Side-chain replacements in a minibinder against HigA

The target is a bacterial addiction module antidote protein of the HigA family.

Target sequence: MKETRIPPVHPGEVLLEDFLKPLEISQYRLAKEMKVYPRKINEIVLRKRSITADTALRLSRYFGTSAELWMNLQALYDLEKTRDEIEEKVEREVAPLVRDKLNLVPA

Starting binder: SNEEAFQGALKVLKSLARQAKYKAARAAATDASPEHKKQMDDIIKQMEETIEALKKDPENPLKYYLQGVGLFDEFLKVYLEAKQ

This is the structural model for those sequences.
């Protein structure tokens, strides 16, 4: 394996590849059934828009998932993508709080 | 139709199992604990068993679809814990 990590998966990719395509549901049909503008669905699928709680609730109702599934996918993507991009920089720039300075508050 | 529902359920569950395997591989590359790795592998095995159960009982696709989606949800909970 190259030193490049396995890329994180955007929740829009899960929506498109794991639900819409297998079920042969168009983005337009999904938007109509969810009562959202088609642009919202398209932007999620294109990785240009995050899944919000409102959208997660609508997706969960439609697909029979939990809403947490969609929110967790979004949160994990955001963290994994950002970690892949800046973790070394953060480690250089931000010193962890040392335990001795926290001895006023027991663990 | 039932055949369309069966094929849809089968395709979704297979796709989710592949997604779970992809995420498990990513977690292994980032130092997930052996305990979390076993939990993820156990859930993936259950997802595969659900696919096989669907194939043996194709008249009930919604049942297995909901079961498999629920297993993927549980997989994500373990995956989230592994990333912490």
């Amino acid at each position: 394996m190259k030193e490049t990590r396995i890329p994180p998966v955007h929740p829009g990719e899960v929506l498109l590849e794991d639900f819409l395509k297998p079920l042969e549901i168009s983005q337009y049909r999904l938007a109509k059934e969810m009562k959202v503008y088609p642009r919202k669905i398209n932007e999620i699928v294109l990785r240009k828009r995050s899944i919000t709680a409102d959208t997660a609730l609508r997706l969960s109702r439609y697909f029979g998932t939990s809403a947490e599934l969609w929110m967790n996918l979004q949160a994990l993507y955001d963290l994994e993508k950002t970690r892949d991009e800046i973790e070394e920089k953060v480690e250089r720039e931000v010193a962890p709080l040392v335990r001795d300075k926290l001895n006023l508050v027991p663990a | 139709s039932n055949e369309e529902a069966f094929q849809g359920a089968l395709k979704v569950l297979k796709s989710l199992a592949r997604q779970a395997k992809y995420k498990a591989a990513r977690a292994a590359a980032t130092d997930a604990s052996p305990e979390h790795k076993k939990q993820m592998d156990d859930i993936i095995k259950q997802m595969e068993e659900t696919i096989e159960a669907l194939k043996k009982d194709p008249e009930n696709p919604l049942k297995y679809y909901l079961q498999g989606v629920g297993l993927f949800d549980e997989f994500l909970k373990v995956y989230l814990e592994a990333k912490q």

Every structure and every verdict on binding here comes from prediction, not measurement.

The first candidate changes the starting binder, our initial baseline, by replacing tyrosine 65 with isoleucine and leucine 76 with phenylalanine. Tyr65 lies against the target's Phe63 and hydrogen-bonds to its backbone, while Leu76 meets target Leu69 and Leu73. Predicted binding is far weaker. No reliable complex emerges, so neither replacement can be singled out.

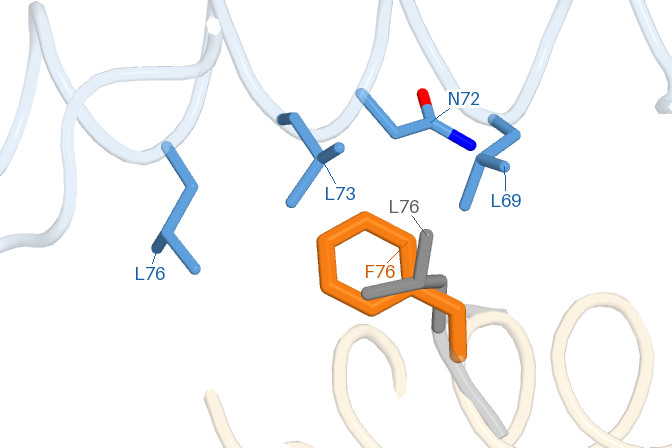
Leucine 76 to phenylalanine, with the old side chain gray, the new one orange, and target Leu69, Asn72, Leu73 and Leu76 blue. Only one of the repeated predictions is pictured each time, with dashes for its possible hydrogen bonds; the text goes by what most predictions agree on, which may be fewer bonds.

Next come aspartate 73 to tryptophan and lysine 83 to tyrosine. Asp73 hydrogen-bonds to target Ser66 and touches Leu69; Lys83 forms a salt bridge with target Glu80. The pair greatly weakens predicted binding and leaves the binder's placement uncertain. Tryptophan may be too bulky here, but it is not tested alone.

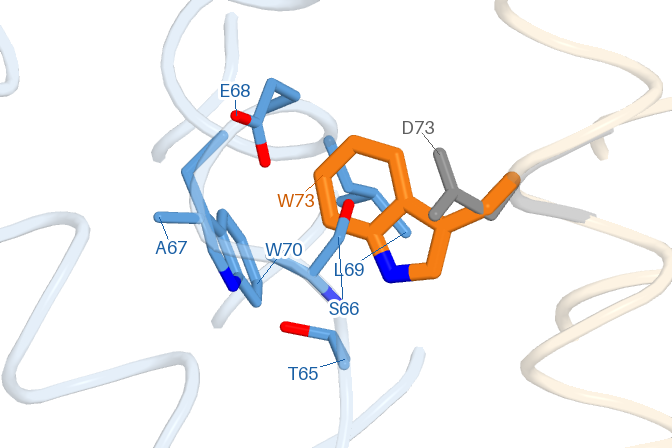
Aspartate 73 to tryptophan, overlaid on the baseline pose near target Ser66 and Leu69.

Leucine 16 to glutamine alters a first-helix residue that rests on target Asp18 and Phe19. Predicted binding falls sharply. Gln16 hydrogen-bonds to the Asp18 backbone, but the binder shifts, its Val12 leaving Phe19 and its Gln19 losing a hydrogen bond to Asp18. A polar contact seems a poor trade for hydrophobic packing.

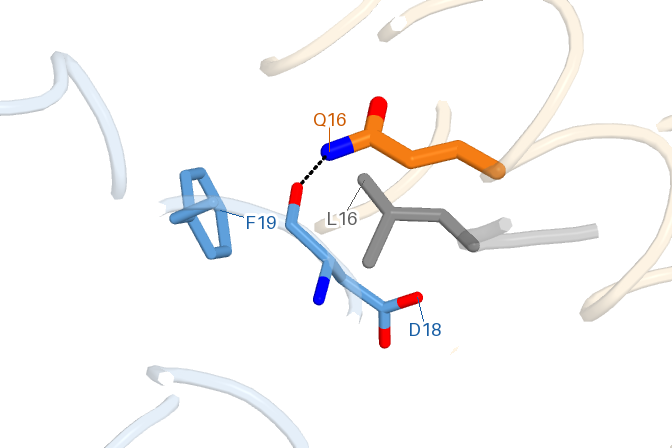
Leucine 16 to glutamine beside target Asp18 and Phe19.

Leucine 16 to lysine puts a charge at that same contact with target Asp18 and Phe19. The candidate is predicted to bind more weakly. Lys16 finds no lasting partner, and the binder moves so that its Arg18 meets Asp18 while its Val12 leaves target Phe19 and Pro22. Lost nonpolar packing is again the likely cost.

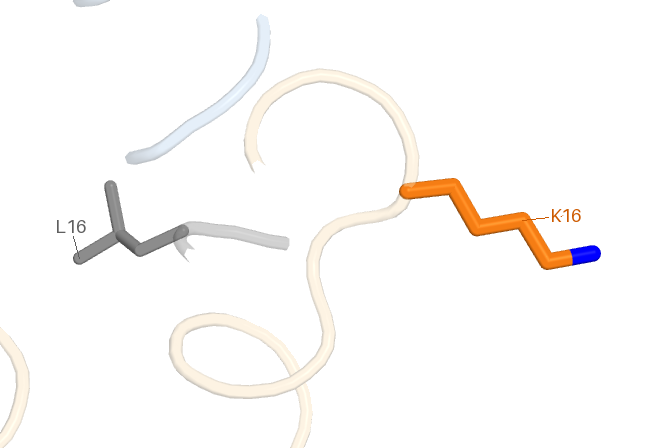
Leucine 16 to lysine, with the old binder superimposed on the new pose.

Tyrosine 65 to methionine and leucine 76 to tyrosine revisit the third helix's contacts with target Phe63, Leu69 and Leu73. The result is much weaker predicted binding, with no dependable pose. Both pairs tried here remove a ring at 65 and add one at 76, and either change could be responsible.

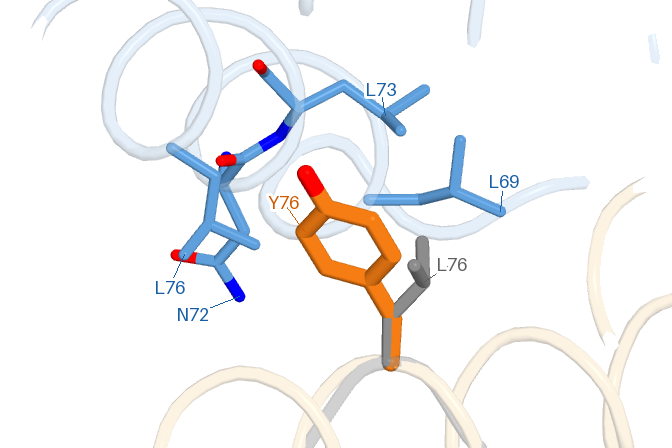
Leucine 76 to tyrosine, overlaid on the baseline pose near target Leu69, Leu73 and Leu76.

Tyrosine 65 to tryptophan, alone, enlarges the ring beside target Phe63. Predicted binding weakens. Trp65 keeps the backbone hydrogen bond and also reaches target Phe19 and Leu23, but the binder's distant Lys83 loses its salt bridge to Glu80. Perhaps the larger ring disturbs how the helix sits.

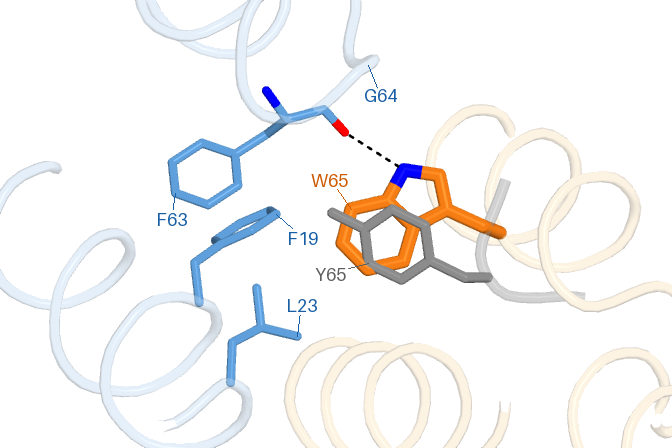
Tyrosine 65 to tryptophan among target Phe19, Leu23 and Phe63.

Leucine 16 to histidine offers target Asp18 and Phe19 a polar ring in place of an aliphatic chain. Binding is predicted to be weaker. His16 touches both and hydrogen-bonds to the Asp18 backbone, yet binder Val12, Ser15 and Gln19 lose contacts. Leucine apparently lets its neighbours fit better than these polar substitutes do.

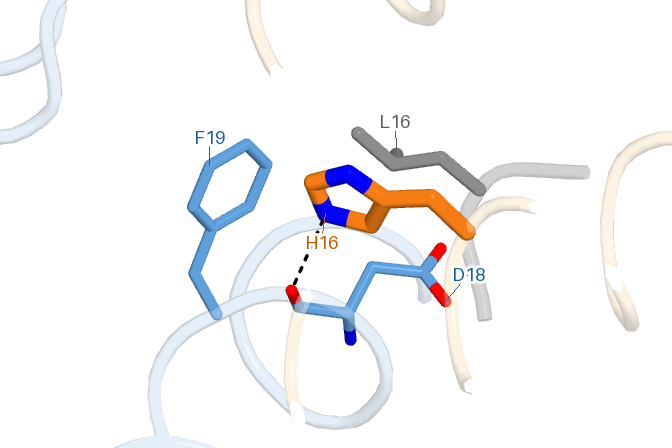
Leucine 16 to histidine beside target Asp18 and Phe19.

Lysine 83 to leucine removes a charge near the binder's C-terminus that pairs with target Glu80 but also lies close to target Arg83. Predicted binding is stronger, and this becomes the baseline. Leu83 still rests against Glu80, so relief from repulsion plausibly outweighs the lost salt bridge.

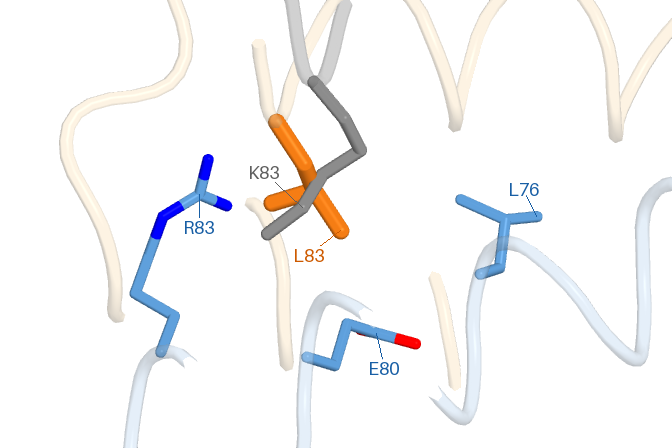
Lysine 83 to leucine near target Leu76, Glu80 and Arg83.

Leucine 16 to tyrosine comes with aspartate 73 to serine, altering contacts with target Asp18 and Phe19 and with Ser66 and Leu69, respectively. Predicted binding drops steeply, and the binder cannot be placed with confidence. The earlier sensitivity of position 16 makes tyrosine the likelier cause.

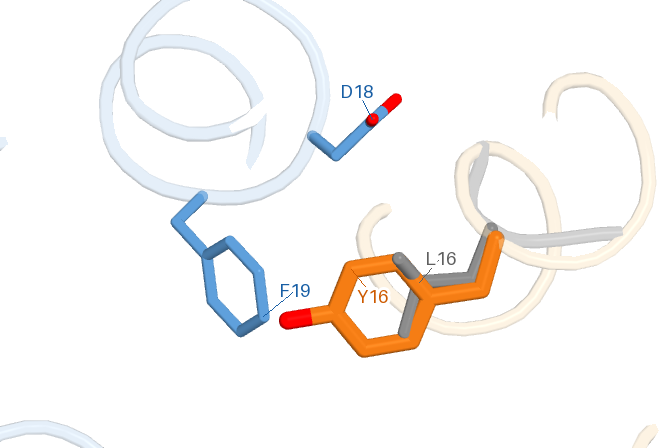
Leucine 16 to tyrosine, overlaid on the baseline pose beside target Asp18 and Phe19.

Arginine 26 to lysine keeps a positive charge on the first helix. Arg26 bridges target Glu80 and Asp84, lies along Ile6 and Pro8, and hydrogen-bonds to the Ile6 backbone. Far weaker predicted binding follows. Lys26 retains Ile6 packing and the Glu80 bridge but loses the rest, suggesting that arginine's broad guanidinium group matters beyond its charge.

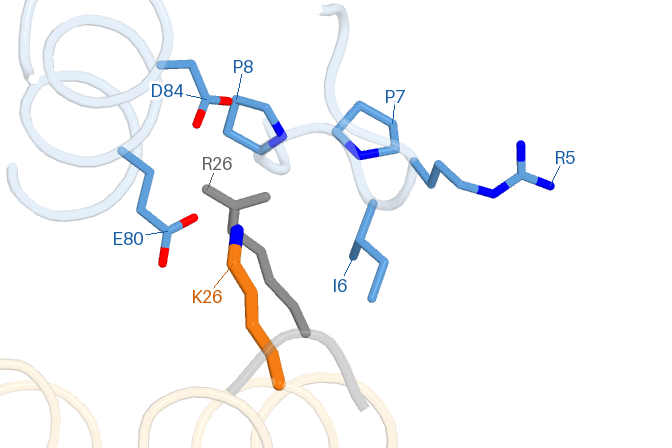
Arginine 26 to lysine among target Ile6, Pro8, Glu80 and Asp84.

Glutamine 19 to lysine is paired with lysine 37 to methionine. Gln19 touches target Val9 and hydrogen-bonds to Asp18, whereas Lys37, on the second helix, has no regular target partner. Predicted binding strengthens, and both replacements enter the baseline. Lys19 lies across target Val9 and Val14 and forms salt bridges with Glu13 and Asp18, while binder Lys23 gains one with Glu80. Met37 stays off the interface, so matching this acidic patch probably explains the gain, though no candidate isolates it.

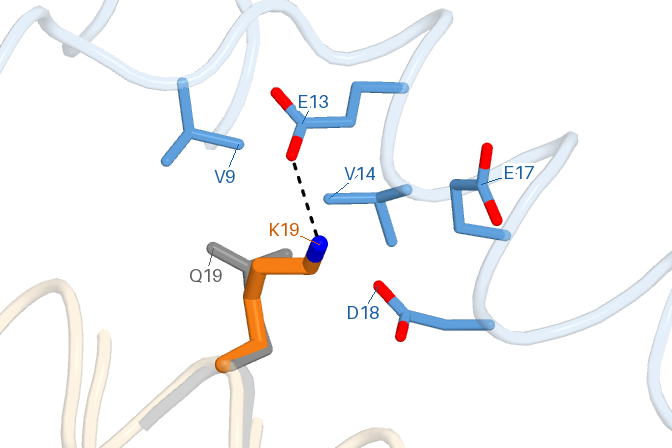
Glutamine 19 to lysine near target Val9, Glu13, Val14, Glu17 and Asp18.

Alanine 29 to leucine extends a side chain that only grazes target Ile6. Predicted binding is essentially unchanged, and alanine stays. Leu29 does settle against Ile6, but that contact may be too peripheral to matter.

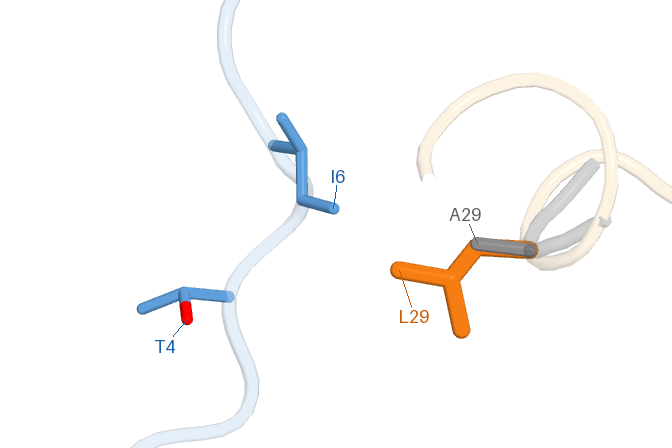
Alanine 29 to leucine beside target Thr4 and Ile6.

Serine 15 to tyrosine and valine 69 to histidine enlarge residues on both contacting helices. Ser15 hydrogen-bonds to target Asp18 and the Glu17 backbone, and Val69 sits against target Thr65. This candidate has much weaker predicted binding and no trustworthy pose. Crowding at either site could be the reason.

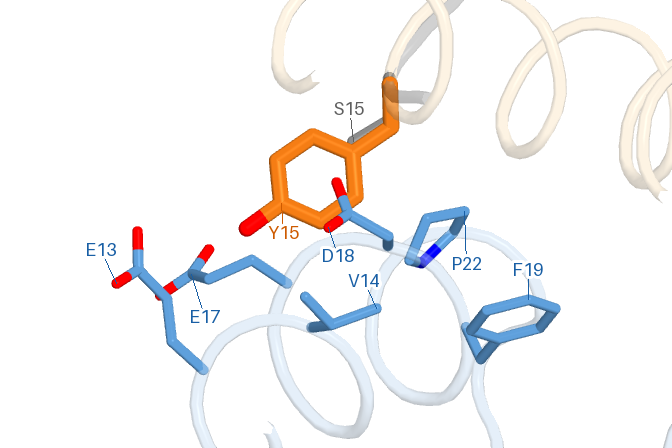
Serine 15 to tyrosine, overlaid on the baseline pose near target Glu17, Asp18 and Pro22.

Tyrosine 79 to asparagine shrinks a third-helix residue that leans on target Leu76 and hydrogen-bonds to Glu80. Stronger predicted binding makes this the new baseline. Asn79 touches only target Leu76; elsewhere, binder Lys19 gains a salt bridge to Glu17 and binder Phe72 reaches Leu73, while some packing on target Pro22 and Gly64 is lost. The helices may settle better, but the local contacts do not explain the gain.

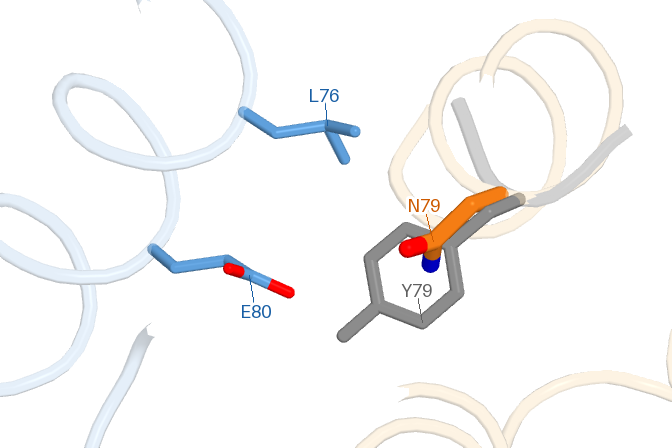
Tyrosine 79 to asparagine beside target Leu76 and Glu80.

Leucine 80 to phenylalanine changes the neighbouring residue, which also touches target Leu76. Predicted binding holds level, so the baseline stands. Phe80 additionally reaches target Ala75, suggesting room for a ring but little reward.

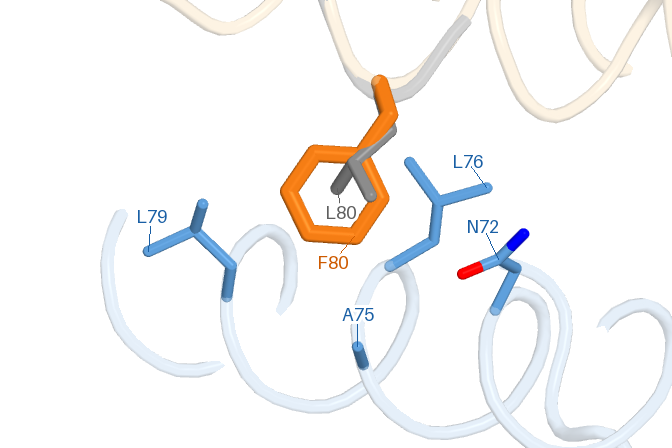
Leucine 80 to phenylalanine near target Ala75 and Leu76.

Aspartate 73 to serine returns, now with lysine 77 to serine. Asp73 hydrogen-bonds to target Ser66 but sits near the like-charged Glu68, with which binder Lys77 pairs. There is little change in predicted binding, and neither is kept. Ser73 preserves the Ser66 bond and Ser77 hydrogen-bonds to target Asn72. Removing a repulsion and an attraction together may simply balance out.

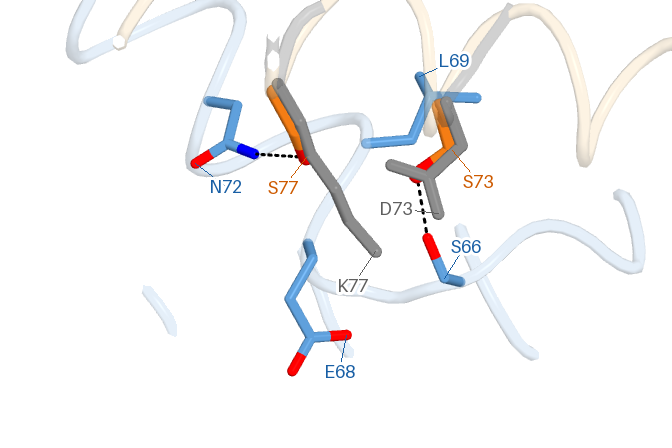
Aspartate 73 to serine and lysine 77 to serine near target Ser66, Glu68, Leu69 and Asn72.

Lysine 19 to methionine accompanies tyrosine 22 to serine. Lys19 engages target Glu13, Glu17 and Asp18, while Tyr22 covers target Ile6 and Val9 and hydrogen-bonds to the Pro7 backbone. Predicted binding stays about the same, and the baseline is retained. Met19 lies against target Val9, Glu13, Val14 and Asp18, and Ser22 hardly reaches Ile6. Packing at 19 may count alongside charge, but the contacts leave this tolerance largely unexplained.

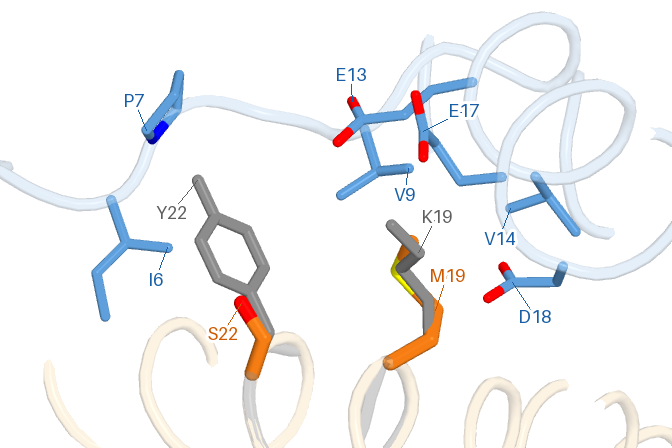
Lysine 19 to methionine and tyrosine 22 to serine near target Ile6, Val9, Val14 and Asp18.

Serine 15 to alanine removes the hydroxyl from a residue that hydrogen-bonds to target Asp18 and the Glu17 backbone. Predicted binding is much as before, and serine remains. Ala15 still fits against Asp18, so small size may matter more here than hydrogen bonding.

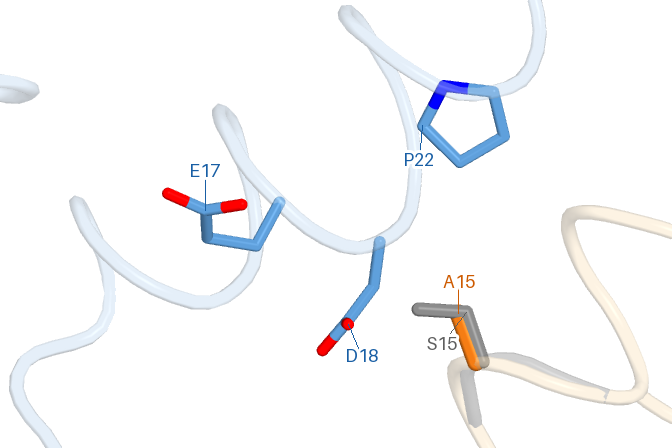
Serine 15 to alanine beside target Glu17, Asp18 and Pro22.

The best design overall carries glutamine 19 to lysine, lysine 37 to methionine, tyrosine 79 to asparagine and lysine 83 to leucine. Its interface is modelled with confidence, and its predicted binding is far stronger than the starting binder's.

Final binder: SNEEAFQGALKVLKSLARKAKYKAARAAATDASPEHMKQMDDIIKQMEETIEALKKDPENPLKYYLQGVGLFDEFLKVNLEALQ

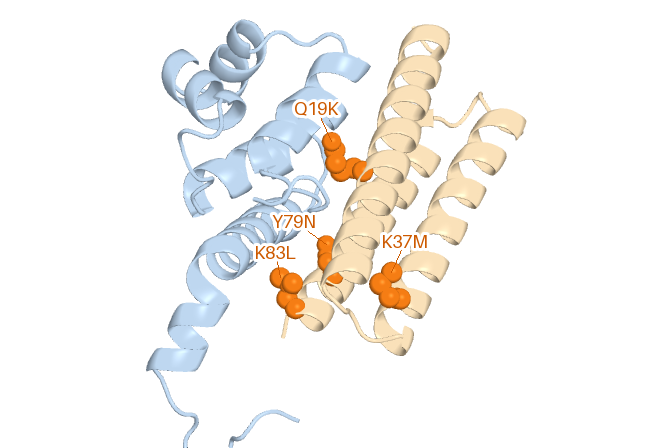
The final complex, with the target pale blue, the binder pale orange and side chains that differ from the start as orange spheres.

The predictions favor an interface carried by the binder's first and third helices. On the first, they call most clearly for leucine at 16 against target Phe19, and arginine at 26 linking the target's Ile6 backbone to Glu80 and Asp84. They also suggest a small residue at 15 and a long one, such as lysine, at 19, where target Val9 and Val14 border an acidic patch.

On the third helix, the favored design keeps Tyr65 at the target's Phe63 backbone and sets binder Phe72 and Leu76 against target Leu69 and Leu73. Asparagine is preferred to tyrosine at 79, and leucine to lysine at 83, near target Arg83. The predictions argue against polar residues at 16, lysine at 26 and tryptophan at 65. New rings at 15, 16, 69, 73 or 76 also look risky, although that evidence comes only from paired replacements.